Side-chain changes in a nanobody against a Flavobacteriaceae tyrosine-type recombinase/integrase

The nanobody covers a mostly helical surface of a tyrosine-type recombinase/integrase from Flavobacteriaceae, where tryptophans and leucines lie among charged side chains. All structures and outcomes here are computed, with each effect drawn from a comparison of predicted interfaces and none measured.

Target sequence: MKSVEIYKQKLTNKNYSKRTIETYVCYLEKFLQEIKKNPYHITTKEIENYLLNKNYSSISVQNQVIGSLKLFAKYILGKKEVHLNKIERPKREKKLPRIIDAELLAERISMVKNLKHKAILTLGLSCGLRISEVINLKWLDLDKKRNVLNVINGKGKKDRITFLNNNLIELLTEYWLEYRSEEYVFNGQFKNQYSATSIQRLVKKYIHPTASFHLLRHSFATYALDNGTGIGALADIMGHNSIKTTEIYYHTSLKAVQNLKQVI

Starting nanobody sequence: QVQLQESGGGLVQPGGSLRLSCAASGFTFSGYSLYWVRQAPEKGLEWVSTINNDGSETYYKDSVKGRFTVSRDNAKNTLYLQMNSLKPEDAAQYYCAAINPEGRWMDDYRGQGTQVTVSS

Predicted starting complex, target first:
Amino acid sequence: MKSVEIYKQKLTNKNYSKRTIETYVCYLEKFLQEIKKNPYHITTKEIENYLLNKNYSSISVQNQVIGSLKLFAKYILGKKEVHLNKIERPKREKKLPRIIDAELLAERISMVKNLKHKAILTLGLSCGLRISEVINLKWLDLDKKRNVLNVINGKGKKDRITFLNNNLIELLTEYWLEYRSEEYVFNGQFKNQYSATSIQRLVKKYIHPTASFHLLRHSFATYALDNGTGIGALADIMGHNSIKTTEIYYHTSLKAVQNLKQVI
Amino acid sequence: QVQLQESGGGLVQPGGSLRLSCAASGFTFSGYSLYWVRQAPEKGLEWVSTINNDGSETYYKDSVKGRFTVSRDNAKNTLYLQMNSLKPEDAAQYYCAAINPEGRWMDDYRGQGTQVTVSS
Repeated sequence: MKSVEIYKQKLTNKNYSKRTIETYVCYLEKFLQEIKKNPYHITTKEIENYLLNKNYSSISVQNQVIGSLKLFAKYILGKKEVHLNKIERPKREKKLPRIIDAELLAERISMVKNLKHKAILTLGLSCGLRISEVINLKWLDLDKKRNVLNVINGKGKKDRITFLNNNLIELLTEYWLEYRSEEYVFNGQFKNQYSATSIQRLVKKYIHPTASFHLLRHSFATYALDNGTGIGALADIMGHNSIKTTEIYYHTSLKAVQNLKQVI
Repeated sequence: QVQLQESGGGLVQPGGSLRLSCAASGFTFSGYSLYWVRQAPEKGLEWVSTINNDGSETYYKDSVKGRFTVSRDNAKNTLYLQMNSLKPEDAAQYYCAAINPEGRWMDDYRGQGTQVTVSS
């Protein structure tokens, strides 16, 4: 807290833009919350380990986090250099081990024969849904005419919309023709809804034994940012907004949804 | 009282031909895209062919191109699938479906199917 105020003052005195200061302070605060240590006792090695092990949503975000924490080390800890030179700089084609390329994921999903499994995985990768949102998805939430998927969240979370592209409409039509589920899009073998355990098994089966459904949602976000989706629009589409009223989510996003880049 | 009733299935030798029909009632047939899909025992549903609402566009799964022909007669509310040069892998339960491209899936329909058997 006090170190963050000093950090902000130092950046202001060095004529950093208001936007840059806000971004850098945001990443510094997240770092301090995660490390849970007196800021003045943090070592350069701890900063380096955090940067190496963090999951980044994009190369751009990674560079911003690195920049933010280098300045923290310089201005608050009095250390001139965080030793990241031994770490190969991220390039467009090189990603941290915990991020898988969305185009590779799309290729793997395209090979899936089971229509239910394919539709579930595609919703994660192309619409960025949470696992619970896939489980709770109803046929009434899908609007072919407007190309809209309504994400309905009842327990203190905001409703939002995302784009229902024509490829996904065709896939869901093929799925509907086979499975004929009623209220919920994805039925279980003995239940009217599919389970989270079953979805995680699909991810491990088709994607990678160590993967989880969150990987698909993360890859969705990375792909969207890399291909020009604005951060504000993406936050709305992914439901990252505050606990404010639900009308903001429904009203703001139709234009942004229409511009969403989707890998499938 | 929406109905899609397939007919024309049966037993045929490899290389033979069958013509499937799907008679529709209870909805505005000309407003729907029509699909042929099939399912072999213990296998998933497989798309075969699609024809748009006025019949001007037809689409086929690669494995049936040149052998199968989809058509529709909107005056008779009937969809057809002409199947020539039949192979053992074409044996399946064949279903017709009516899909409103601007509606909800709950307003779409699928028939009960007709069996095609290809014996060597």

Numbering runs sequentially along each chain and follows no antibody scheme. At the start, the binder's CDR3 places Trp105 against a largely hydrophobic target patch that includes Trp139, Leu142, Ile169 and Leu172, while its CDR1 residue Tyr35 hydrogen-bonds to target Glu170. Each candidate is made from, and compared with, the best design so far, called the baseline.

Candidate 1 combines Y59H in CDR2 with D108F in CDR3 and is predicted to improve on the baseline. Tyr59 has no stable partner, whereas His59 hydrogen-bonds to target Glu174. Position 108 gives up a salt bridge with target Lys144, stays against Trp176 and reaches Arg180. The whole pose also shifts, bringing binder framework residues Val37 and Trp47 into contact, so neither change can take sole credit. Both carry forward.

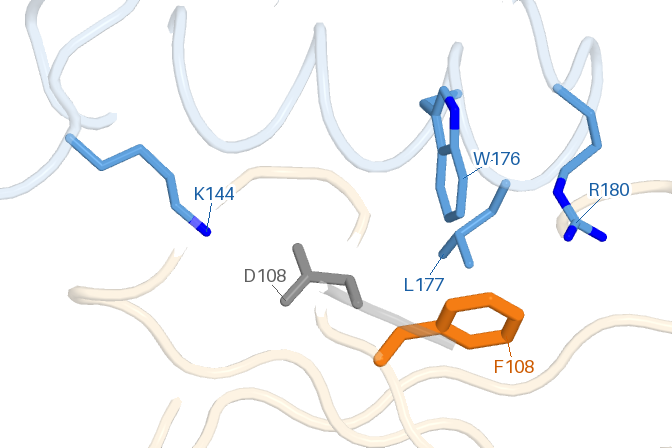
D108F is shown with target Lys144, Trp176, Leu177 and Arg180, with the old side chain gray, the new one orange and target residues blue. Dashes in these pictures mark polar contacts in a single prediction; the text counts only contacts that most of the models share.

Candidate 2, Y35W with N100R, probably lowers affinity sharply, according to the model. In the baseline, binder Tyr35 bonds to target Glu170 and lies against Thr173 and Leu177, while CDR3 residue Asn100 makes a backbone hydrogen bond with target Lys144. Larger side chains may crowd these sites, but the variant yields no reliable pose to inspect.

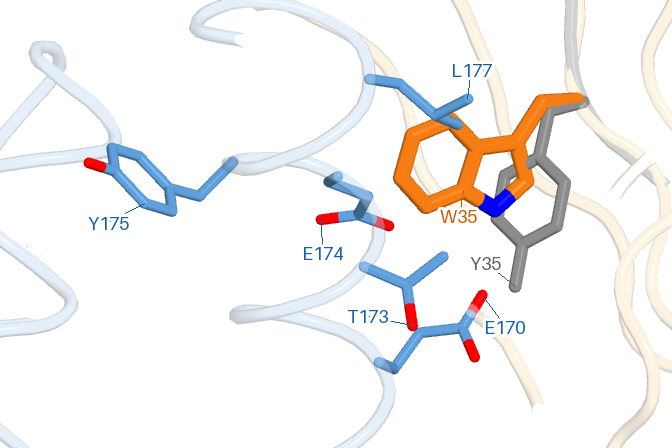
Y35W is laid onto the baseline pose beside target Glu170, Thr173, Glu174 and Leu177.

Candidate 3, Y35N with T50I, is computed to be strongly unfavorable. The binder cannot be placed with confidence. Asparagine lacks the ring that Tyr35 lays on the target helix, and isoleucine lacks the hydroxyl through which CDR2 residue Thr50 can bond to target Glu174. Either loss could contribute.

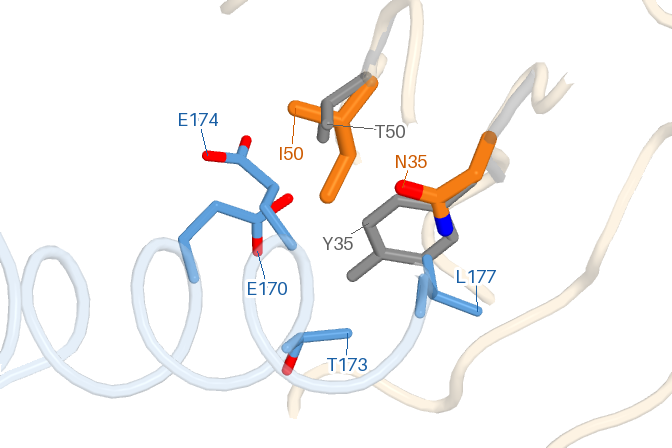
Y35N and T50I are laid onto the baseline pose near target Glu170, Thr173, Glu174 and Leu177.

Candidate 4, I99S with P101S in CDR3, is expected to weaken the complex. Ile99 rests on target Thr173 and Leu177, whereas Ser99 only grazes Lys144. Ser101 loses the faint contact that proline has with that lysine. Lost hydrophobic packing is a plausible cause, although removing proline may also loosen the loop.

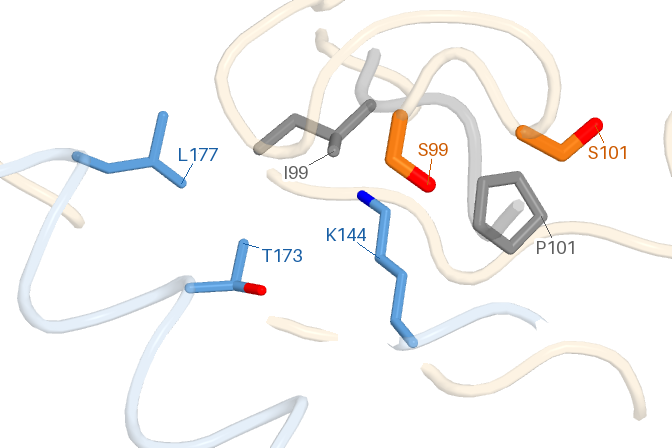
I99S and P101S are shown with target Lys144, Thr173 and Leu177.

Candidate 5, I99Y with F108D, shows a large predicted decline from the baseline. No dependable pose emerges. Tyrosine may be too bulky for the place of Ile99 beside target Thr173 and Leu177, and aspartate removes the ring that meets target Trp176 and Arg180. The two effects cannot be separated.

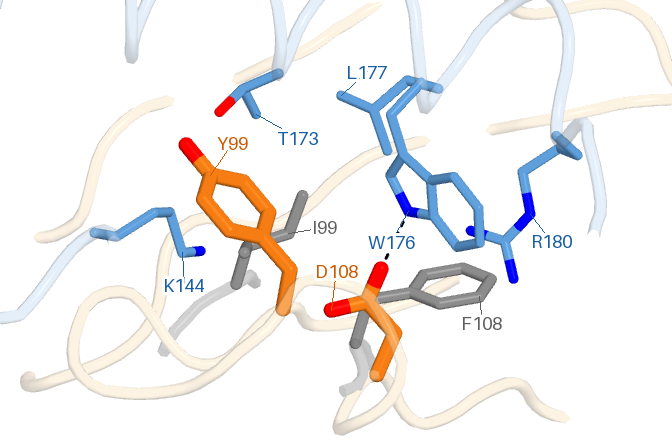
F108D and I99Y are shown with target Lys144, Thr173, Trp176, Leu177 and Arg180.

Candidate 6, Y35F, probably reduces modelled affinity by a wide margin. The ring still meets target Thr173 and Leu177, but without the hydroxyl it cannot bond to Glu170. Binder Ser33 takes up that partner, while binder His59 loses its bond to target Glu174. In this baseline, the hydroxyl appears to help align the binder along the acidic face of the helix.

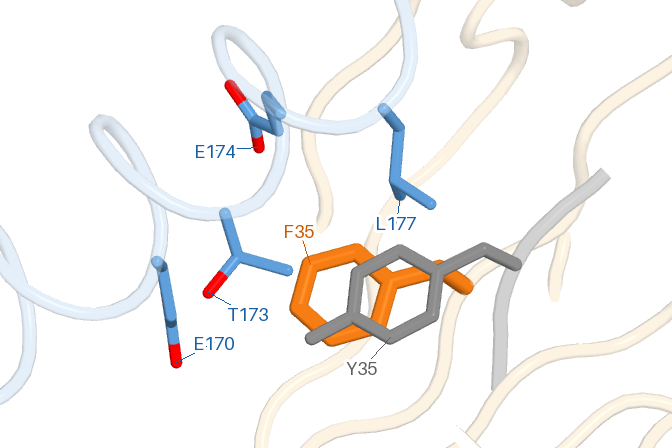
Y35F is shown with target Glu170, Thr173, Glu174 and Leu177.

Candidate 7, P101T, has essentially no computed effect. Threonine, like proline, only brushes target Lys144, which suggests that the proline ring is dispensable here. The baseline retains Pro101.

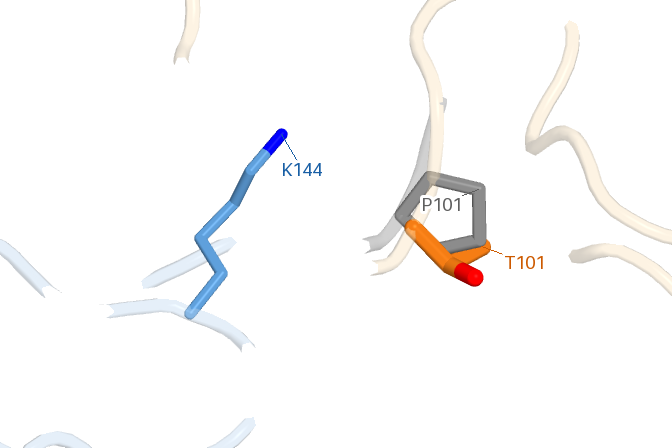
P101T is shown with target Lys144.

Candidate 8, Y35D, is expected to weaken the complex greatly. Its pose is uncertain, but aspartate would remove the aromatic packing and put a negative charge near target Glu170 and Glu174, where repulsion is likely. Tyr35 stays in the binder.

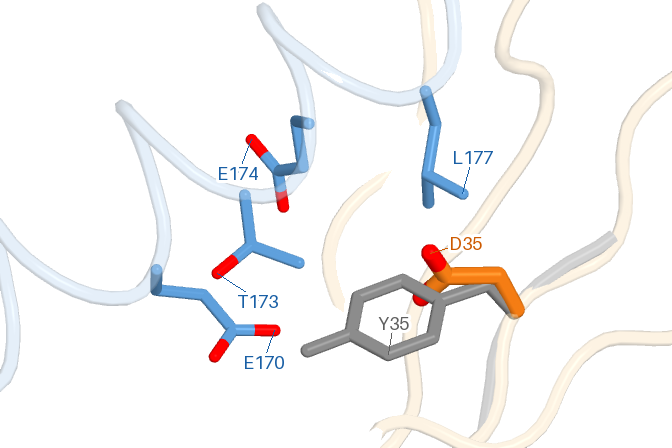
Y35D is laid onto the baseline pose beside target Glu170, Thr173, Glu174 and Leu177.

Candidate 9, W105I, gives a predicted improvement and becomes the baseline. Isoleucine keeps the contacts with target Trp139, Leu172 and Thr173, gives up Leu142, Lys144 and Ile169, and adds Trp176. A compact branched side chain may sit more comfortably by the two target tryptophans, even though it spans less of the patch.

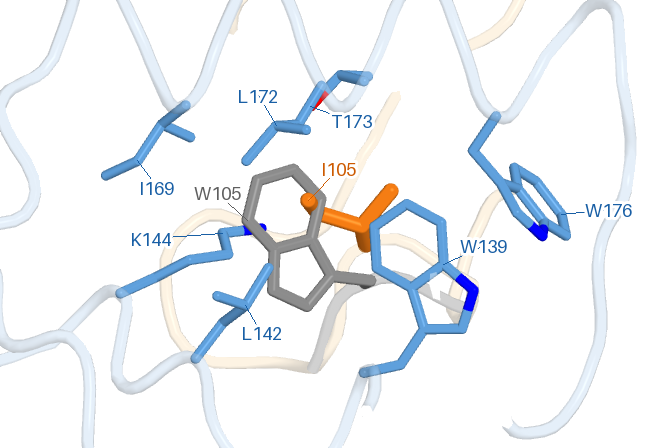
W105I is shown with the old binder laid onto the new pose, among target residues including Trp139, Leu172, Thr173 and Trp176.

Candidate 10, T50H with P101W, probably lowers affinity steeply in the model. Position 50 switches its hydrogen bond from target Glu174 to Glu170, and binder His59 also lets go of Glu174. Unlike the peripheral proline, Trp101 reaches across the target patch formerly covered by binder Trp105, including Trp139, Leu142 and Ile169. These new contacts may come at the cost of rearranging CDR3, though this pair isolates neither change.

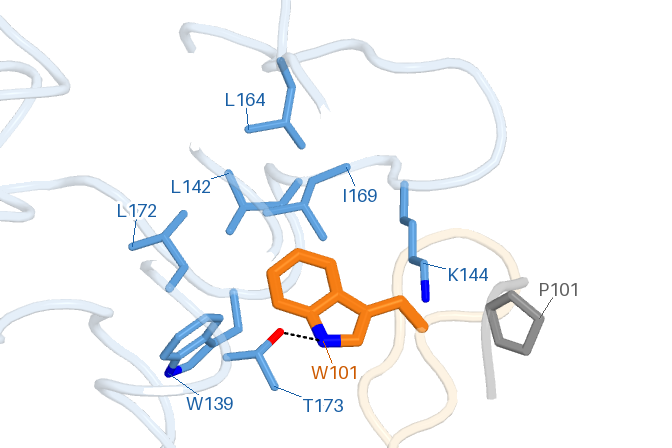
P101W is shown with the old binder laid onto the new pose, near target Trp139, Leu142, Lys144, Ile169, Leu172 and Thr173.

Candidate 11, G103D in CDR3, is computed to be unfavorable. The backbone hydrogen bond with target Lys144 persists, so the contacts do not explain the result. Glycine may allow a loop shape that aspartate adopts less easily.

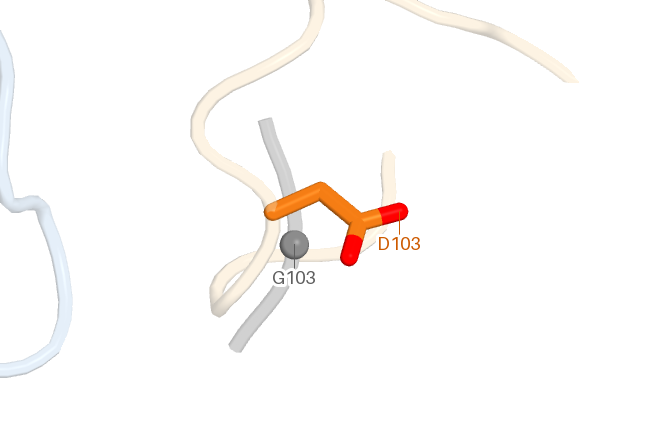
G103D is shown with no target residue close enough to be drawn.

Candidate 12, M106L in CDR3, is expected to weaken the complex substantially. Both side chains lie against target Trp139 and Trp176, although elsewhere binder His59 loses its bond to target Glu174. The local contacts do not account for so large an effect. Flexible, unbranched methionine may fit the rings in a way leucine cannot.

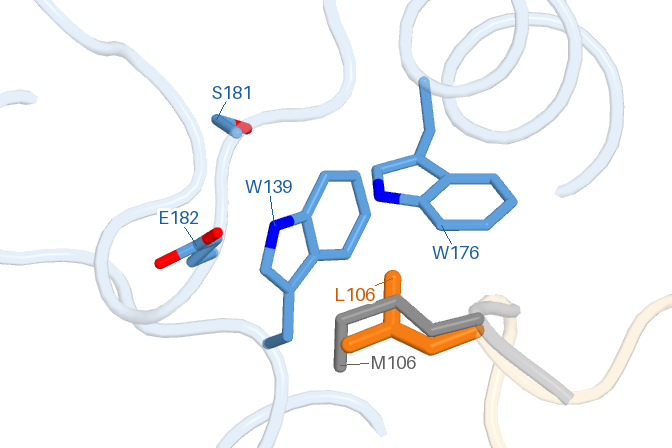
M106L is shown with target Trp139, Trp176, Ser181 and Glu182.

Candidate 13, M106L with F108S, falls far below the baseline in predicted affinity. The model finds no convincing placement. Serine is presumably too small to replace Phe108 against target Trp176, Leu177 and Arg180, but M106L is already very costly alone, so the share due to serine is unclear.

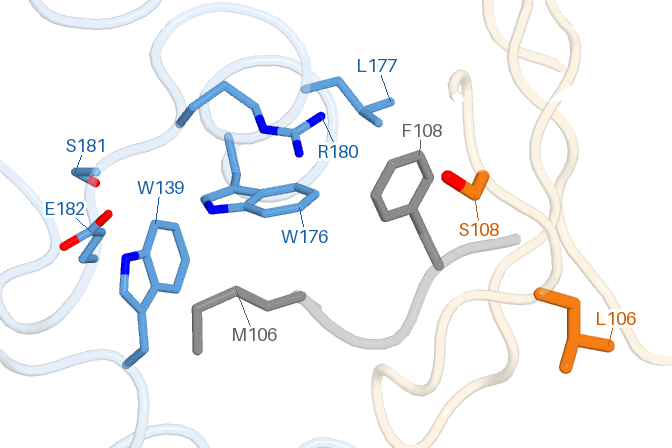
M106L and F108S are laid onto the baseline pose near target Trp139, Trp176, Leu177 and Arg180.

Candidate 14, F108E, probably boosts affinity, per the model, and carries forward. Glutamate loses the contact with target Leu177 but still lies along Trp176, and it forms a salt bridge with Arg180 where phenylalanine only packs. Its charge may also ease repulsion between that arginine and binder Arg110, which now sits close by. The shorter Asp108 of the starting design pairs with target Lys144 instead, though in a different pose.

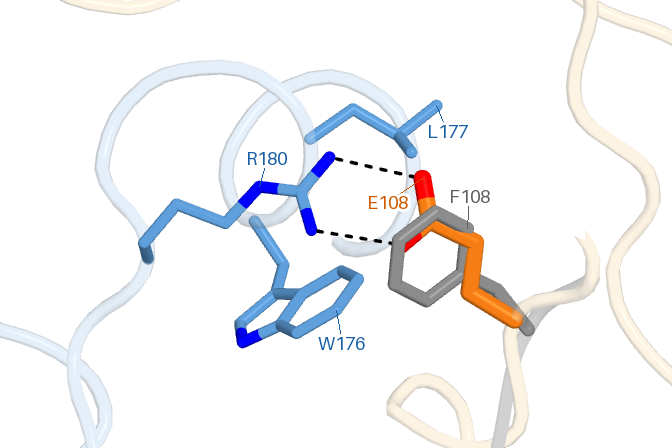
F108E is shown with target Trp176, Leu177 and Arg180.

Candidate 15, H59Y with P101T, is favorable in the prediction, and both changes are kept. The restored Tyr59 rests on target Glu170 in place of the histidine's bond to Glu174, and Thr101 still only skims target Lys144. Binder Thr50 gains a hydrogen bond to Glu170 as binder Tyr35 loses its own, so that bond is not required of Tyr35 in every setting. The earlier neutrality of P101T points toward position 59, but that comparison uses a different baseline.

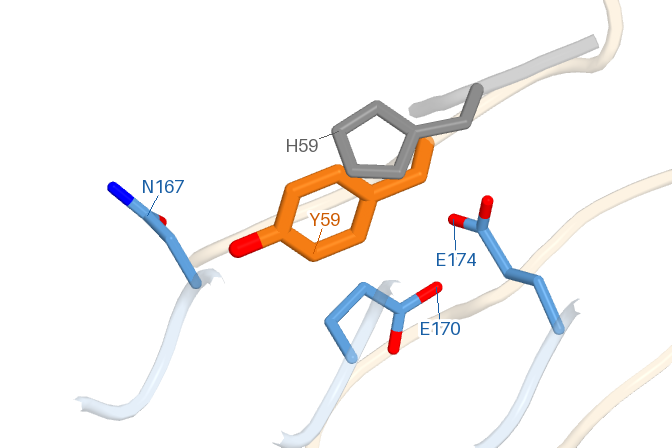
H59Y is shown with target Asn167, Glu170 and Glu174.

Candidate 16, T101W, is expected to weaken the complex severely. Tryptophan extends onto target Trp139, Leu142, Lys144 and Ile169, while binder Asn100 loses its backbone bond with target Lys144 and binder Glu102 leaves target Lys145. This single change supports the inference from candidate 10 that a bulky ring here disturbs the rest of the loop.

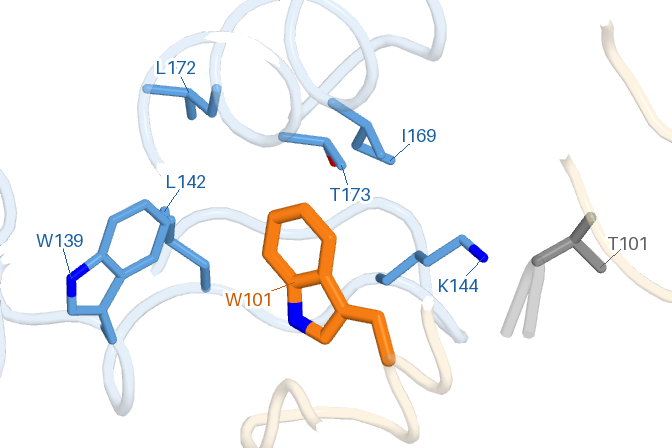
T101W is shown with the old binder laid onto the new pose, near target Trp139, Leu142, Lys144 and Ile169.

The best design overall is candidate 15, which differs from the start by P101T, W105I and D108E. It ranks far above the start in the predictions, and its interface is modelled with confidence.

Final nanobody sequence: QVQLQESGGGLVQPGGSLRLSCAASGFTFSGYSLYWVRQAPEKGLEWVSTINNDGSETYYKDSVKGRFTVSRDNAKNTLYLQMNSLKPEDAAQYYCAAINTEGRIMDEYRGQGTQVTVSS

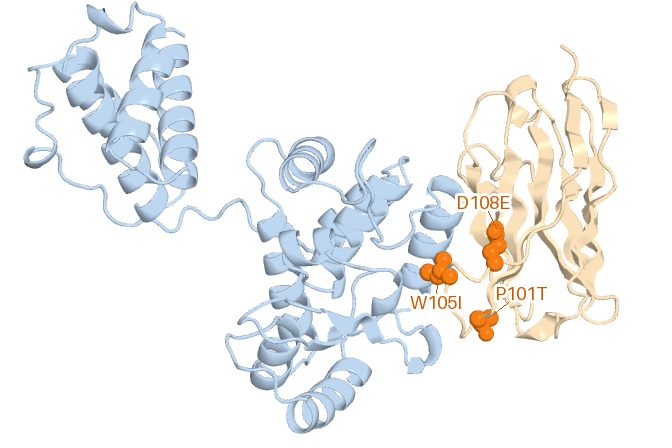
The whole final complex is shown with the target pale blue, the binder pale orange and the side chains that differ from the start as orange spheres.

Against this target, the predictions favor a closely fitted hydrophobic center, with binder Ile105 and Met106 on target Trp139 and Trp176, and binder Tyr35 on target Thr173 and Leu177. Around it, they favor glutamate at binder position 108 to pair with target Arg180. The preferred design also sets Thr50 and Tyr59 against target Glu170, and its framework residues Lys61 and Asp62 form salt bridges with target Glu178 and Lys113, respectively. In CDR3, the predictions favor glycine at 103 and a compact threonine or proline at 101. Keeping Ile99 and Asn100 also looks prudent, though they are only changed in pairs. The modelled results argue against replacing Tyr35, even with phenylalanine, against leucine at 106, and against tryptophan at 101 or 105, where broader contact accompanies weaker predicted binding.